The target is dihydrofolate reductase from Actinomycetes, an enzyme of folate metabolism. The site combines strands and short helical stretches with several loops, presenting hydrophobic side chains, acidic residues and backbone groups to a helical minibinder of 74 residues.

Target sequence: MTDFAPQTATGKVLWHFAMSLDGFVAGPDHSMDWMTGFTVRPGLHQEYISTTGAVLGGRDGWDVIDDARPYGGAWQGPIFVLTHHPEDAEPAPGVTFLNCDVAEAVRIGLEAAGGKNLEVFSPTIGRQLLARNLIDEIDLHIVPVLLGDGIRLYDNPGGVPIRLEPAAAVNVRYRPATP

Starting binder: DEELKRELREKYRELRELYEEAQEAGVDQEELENVALLLSFYMQEFGEANDENRERLLREMIRLVEEALEEIRR

Predicted structure:
Amino acid sequence: MTDFAPQTATGKVLWHFAMSLDGFVAGPDHSMDWMTGFTVRPGLHQEYISTTGAVLGGRDGWDVIDDARPYGGAWQGPIFVLTHHPEDAEPAPGVTFLNCDVAEAVRIGLEAAGGKNLEVFSPTIGRQLLARNLIDEIDLHIVPVLLGDGIRLYDNPGGVPIRLEPAAAVNVRYRPATP
Amino acid sequence: DEELKRELREKYRELRELYEEAQEAGVDQEELENVALLLSFYMQEFGEANDENRERLLREMIRLVEEALEEIRR
């Protein structure tokens, strides 16, 4: 049984992502079609909509879909996009382009979140924040695929492991899919 | 590729319009909510990829949106 109780939403920085069971965020060629059939438990989208106060992401991802708000547009909060070149960005309602240090971006985002959570979707920004001890919770979805190779969520050669405390009890069991 | 981005944006806009219509009709749109979450992850991975892999990701995103459009229209 997995505890999916509503998040304790009190100004936390959440690093939000999906990965394969064996720890990859993308295939070796950055493919993501292995995520076909990914779903979340009933009610979880509504929990994100109610507990998220702001979102922080990267510029190149933002430029792909100029009107793609998280959660299908049902969430209308402030979006912060980190970029070295805010002058090149097309203005968008509710979007602020920032050229600042990642720690400053978090401070700005948390203030805008108004006591709710700041969600970080970017793997690159998330890794930078983790390295500076600025991630409060890792909020992940495990896609039931053993990918075998790809782009790792976290790569720390020669470094000391980062220990995590569980925010919820998680014990999972998977079966190989029937051909 | 700017043509693939334009295609993706057009199809995503169509998906959003159908979602808004379905919401007004009270139809459960769990598929659209999941597609939007997946697209958030795709967009961030697009930012990490080189040009060749970005084109492949755009095609994957277009396919994801197209499949969702087909499901809603059933």

All structures and binding effects described here are predictions from computed models, not measurements. Each design is compared with the parent sequence, the best found up to that point. Replacements are always in the binder.

## Design 1: F46→Y

F46, in the binder's second helix, rests against target V64. With F46→Y the ranking is essentially unchanged, and the parent sequence stays. Tyrosine keeps the same contact, and its hydroxyl finds no hydrogen-bond partner on the target.

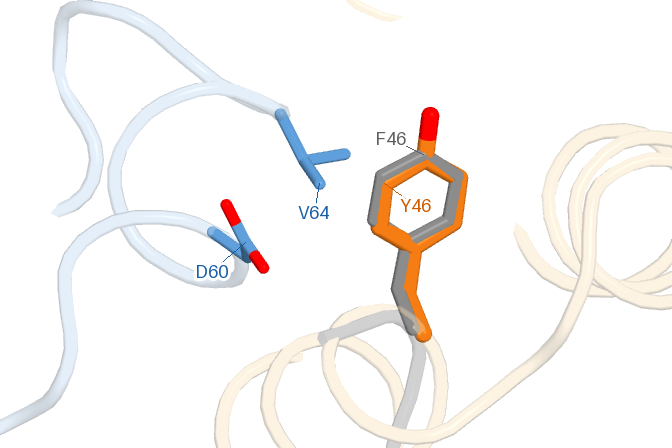
F46→Y beside target D60 and V64, with the old side chain gray, the new one orange and target residues blue. Only one of the repeated predictions is pictured each time, with dashes for its possible hydrogen bonds; the discussion ignores those that don't recur across predictions.

## Design 2: K5→Q + L38→Q

K5, in the first helix, only grazes target D63 and V64, while L38, in the second, contacts target M35. The pair is predicted to bind better and becomes the parent sequence. Q5 hydrogen-bonds to the backbone of D63 and V64, and Q38 meets target F38. The new bonds may anchor the first helix, although neither replacement is tested alone.

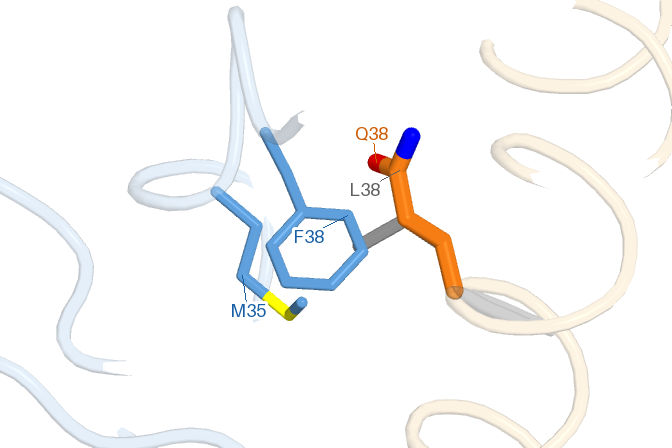
L38→Q with target M35 and F38.

## Design 3: A36→F

A36, in the second helix, touches target Y71. A36→F ranks higher and is carried forward. The phenylalanine lies against target G72. Glycine leaves its backbone accessible, so a flat ring can plausibly cover surface that alanine cannot reach.

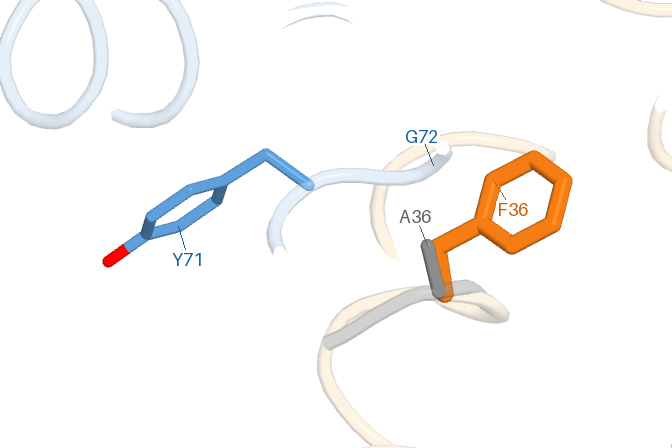
A36→F with target Y71 and G72.

## Design 4: F41→V

From the second helix, F41 reaches target H16, F17, A18, M35, F121 and H141. F41→V is predicted to destabilize the complex severely and is discarded. Valine touches only target M32 and M35. The small, branched side chain probably leaves empty the pocket that the ring fills against the target's strands.

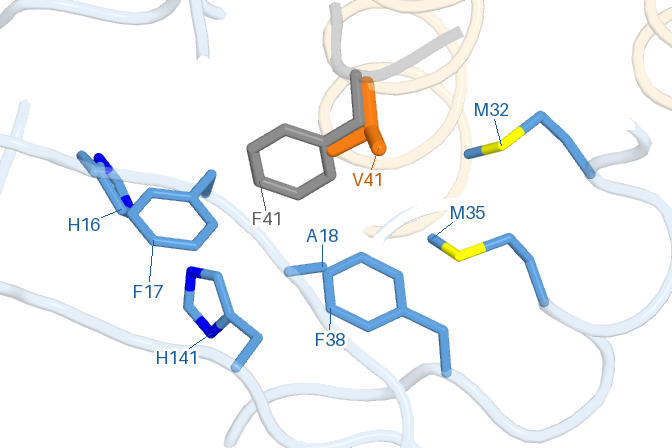
F41→V among target H16, F17, A18, M32, M35, F38 and H141.

## Design 5: Y12→V + F36→K

Y12, in the first helix, lies against target I65 and A68, and F36 covers target G72. This combination ranks far lower and is dropped. V12 touches V64 and I65 but misses A68, while K36 lies along target Y71 and G72. Binder Q5 also loses its backbone hydrogen bonds. Removing either ring could contribute, and their effects cannot be separated here.

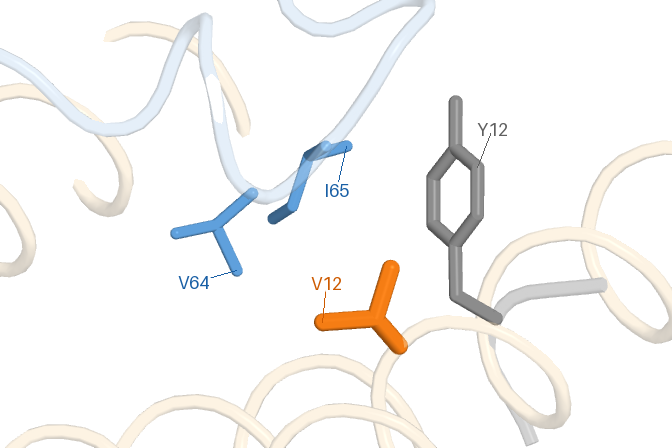
Y12→V near target V64 and I65, with the old binder superimposed on the new pose.

## Design 6: Y12→L

Y12→L alters only the tyrosine that spans target I65 and A68. Predicted binding is worse, so tyrosine stays. Leucine retains I65 alone, and binder Q5 and R9 both lose hydrogen bonds to the target backbone. The longer aromatic side chain appears to help seat the first helix.

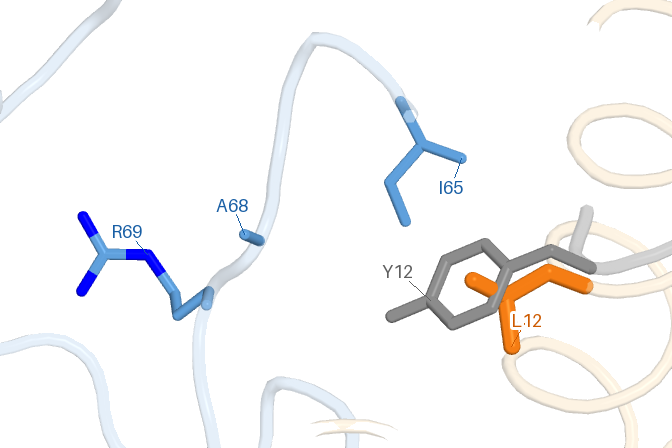
Y12→L with target I65, A68 and R69.

## Design 7: Q5→T + A49→N

Q5 hydrogen-bonds to the backbone of target D63 and V64, and A49, in a binder loop, touches target H30. The design ranks lower and is set aside. T5 merely brushes V64, whereas N49 maintains the H30 contact. Threonine may be too short to make glutamine's bonds, but a cost from asparagine cannot be excluded.

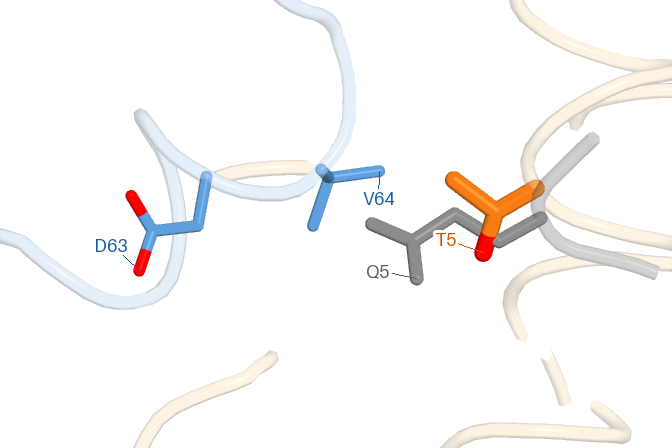
Q5→T with target D63 and V64.

## Design 8: Q38→E

Binder Q38 sits against target M35 and F38. Q38→E makes no appreciable difference to predicted binding, and glutamine is retained. Glutamate, similar in shape, keeps both contacts, suggesting that a negative charge is tolerated here without being useful.

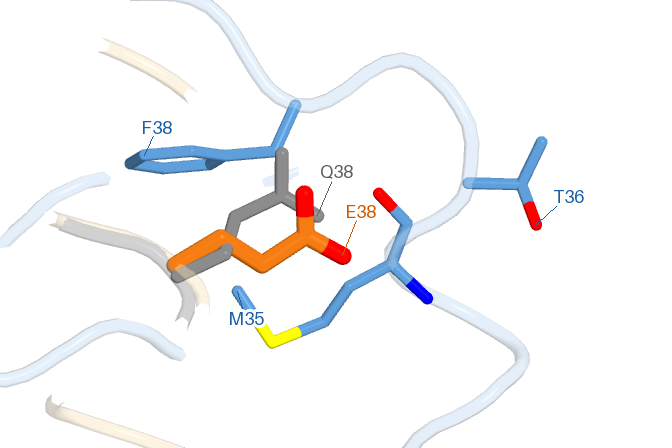
Q38→E with target M35, T36 and F38.

## Design 9: F36→L + L57→F

F36 lies on target G72, and L57, in the third helix, contacts target H30 and M32. Together the replacements are predicted to bind much worse and are not kept. L36 touches target H45 and G72, and F57 keeps leucine's partners, but binder S40, R54 and E60 each lose a contact. Either the missing ring at 36 or the added bulk at 57 might disturb the fit.

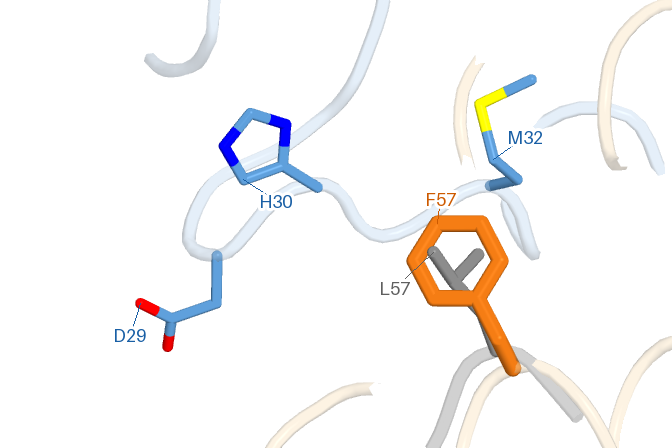
L57→F with target D29, H30 and M32.

## Design 10: S40→D

S40, in the second helix, touches target F121. S40→D is predicted to stabilize the complex and gives the new parent sequence. Aspartate keeps that contact and hydrogen-bonds to the backbone of target Y71, plausibly securing the loop with its carboxylate. Serine makes a Y71 backbone bond in design 5, however, so the bond alone may not explain the gain. Elsewhere, binder Y19 gains target A74, Y42 bonds to the target D33 backbone, and F41 loses target F121.

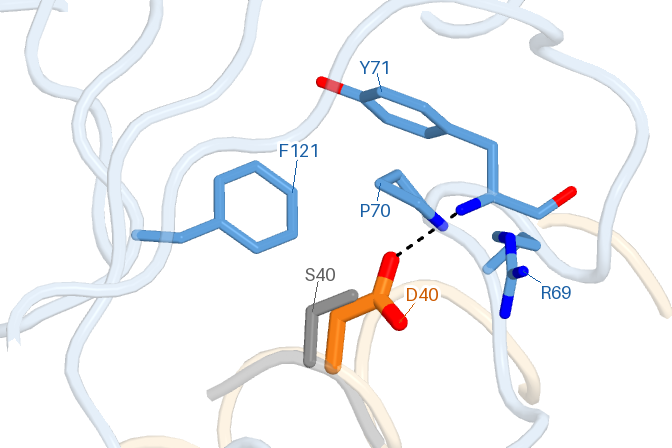
S40→D with target R69, P70, Y71 and F121.

## Design 11: L37→M

L37, in the second helix, contacts target V40. L37→M ranks level with the parent sequence, which is retained. The flexible methionine reaches target F38, H45, Y48 and Y71 instead. The contacts do not explain why this wider reach brings no gain.

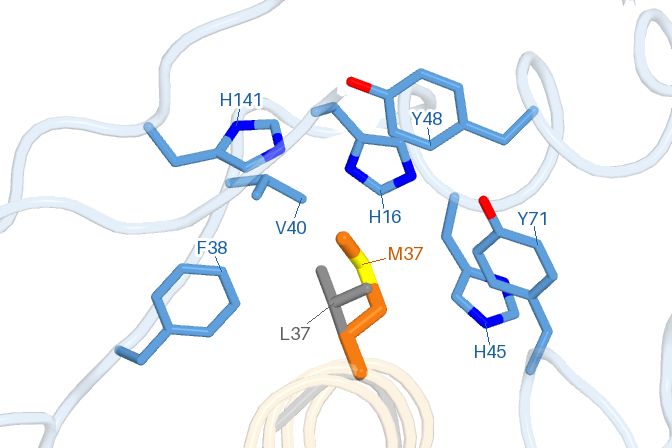
L37→M among target H16, F38, V40, H45, Y48, Y71 and H141.

## Design 12: E60→Q

E60, in the third helix, touches target S31 and hydrogen-bonds to the backbone of M32 and D33, close to the like charge of D33. Predicted binding holds steady with E60→Q, which is not adopted. Glutamine removes the charge clash and bonds to S31 and the M32 backbone, but loses the D33 backbone bond. These effects may cancel.

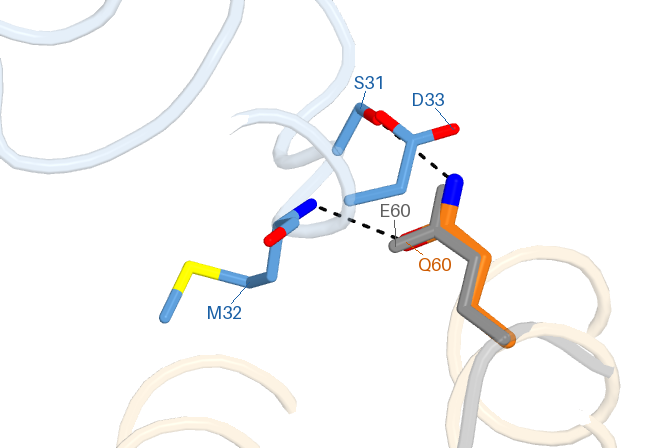
E60→Q with target S31, M32 and D33.

## Design 13: Q5→I + L8→Y

In the first helix, Q5 bonds to the backbone of target D63 and V64, and L8 contacts target I65. The pair is predicted to destabilize the complex and is rejected. I5 touches V64 but has no polar group for hydrogen bonding. Y8 keeps I65, while binder R9 and Y12 lose it. Lost bonds, crowding by tyrosine, or both could be responsible.

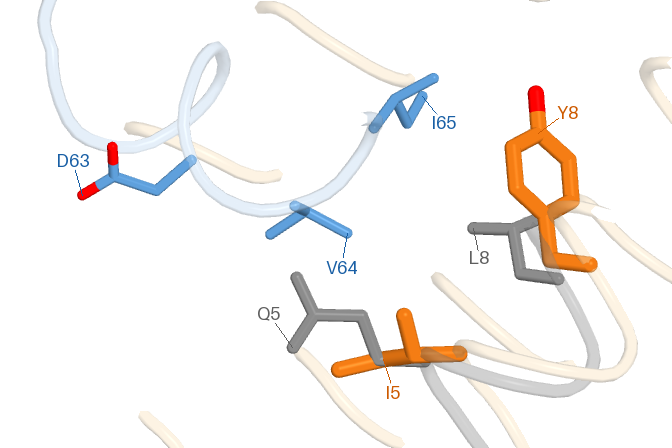
Q5→I + L8→Y with target D63, V64 and I65.

## Design 14: Q38→Y

In the current parent sequence, Q38 contacts target M35. Q38→Y leaves the ranking about where it was, so glutamine remains. Tyrosine touches target M35 and T36 and hydrogen-bonds to the backbone of M35 and F38. As with glutamate, the position seems permissive, and even added bonds bring no clear advantage.

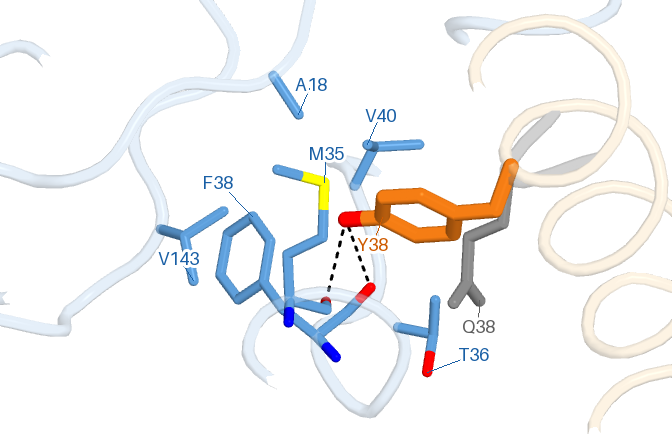
Q38→Y among target A18, M35, T36, F38, V40 and V143.

## Design 15: E30→R

E30, in the second helix, makes only glancing contact with target P42. E30→R is predicted to bind about equally well and is not carried forward. Arginine rests more fully against P42 but forms no salt bridge, so charge probably matters little at this edge of the interface.

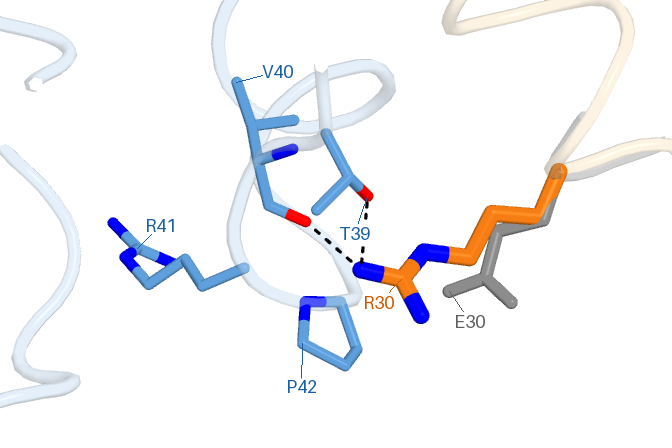
E30→R with target T39, V40, R41 and P42.

## Design 16: E33→Y

E33, in the second helix, lies against target H45 and hydrogen-bonds to Q46. E33→Y ranks lower, and glutamate is kept. Tyrosine preserves the H45 contact without the Q46 bond, and binder Q44 loses its bond to the target S122 backbone. The bulky ring may shift the helix as well as remove a useful polar interaction.

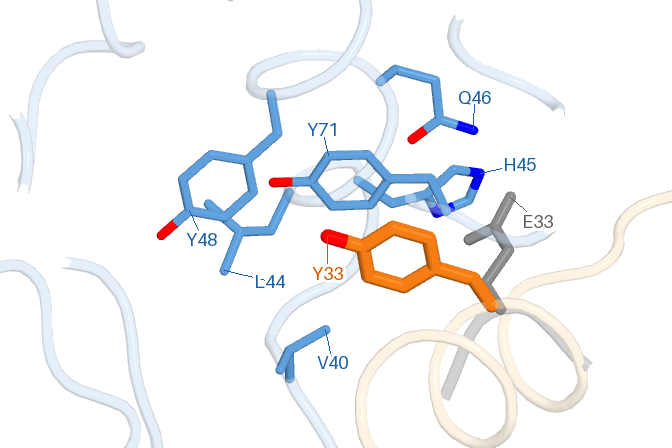
E33→Y with target V40, L44, H45, Q46, Y48 and Y71.

## What the target favors

The best binder is design 10, carrying K5→Q + A36→F + L38→Q + S40→D. It ranks far higher than the starting binder, and its interface is predicted with confidence.

Final binder: DEELQRELREKYRELRELYEEAQEAGVDQEELENVFLQLDFYMQEFGEANDENRERLLREMIRLVEEALEEIRR

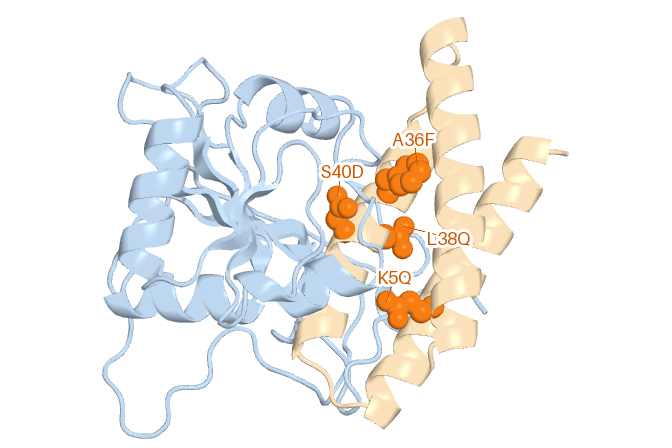
The final complex, with the target pale blue, the binder pale orange and side chains that differ from the start as orange spheres.

The predictions favor an interface centered on the binder's second helix. Position 41 calls for a large ring against target H16, F17, A18 and H141, position 36 for phenylalanine over G72, position 40 for aspartate beside the Y71 backbone, and position 33 for glutamate near H45 and Q46. In the first helix, they favor tyrosine at 12 across target I65 and A68. Glutamine at 5, bonding to the D63 and V64 backbone, is also favored, though the evidence comes only from paired replacements.

Binder positions 30, 37, 38, 46 and 60 tolerate the alternatives tried, and extra contacts there bring no predicted gain. The clearest changes to avoid are shrinking F41, exchanging Y12 for a smaller aliphatic residue and placing tyrosine at 33. The models also disfavor every tested pair that removes Q5 or F36.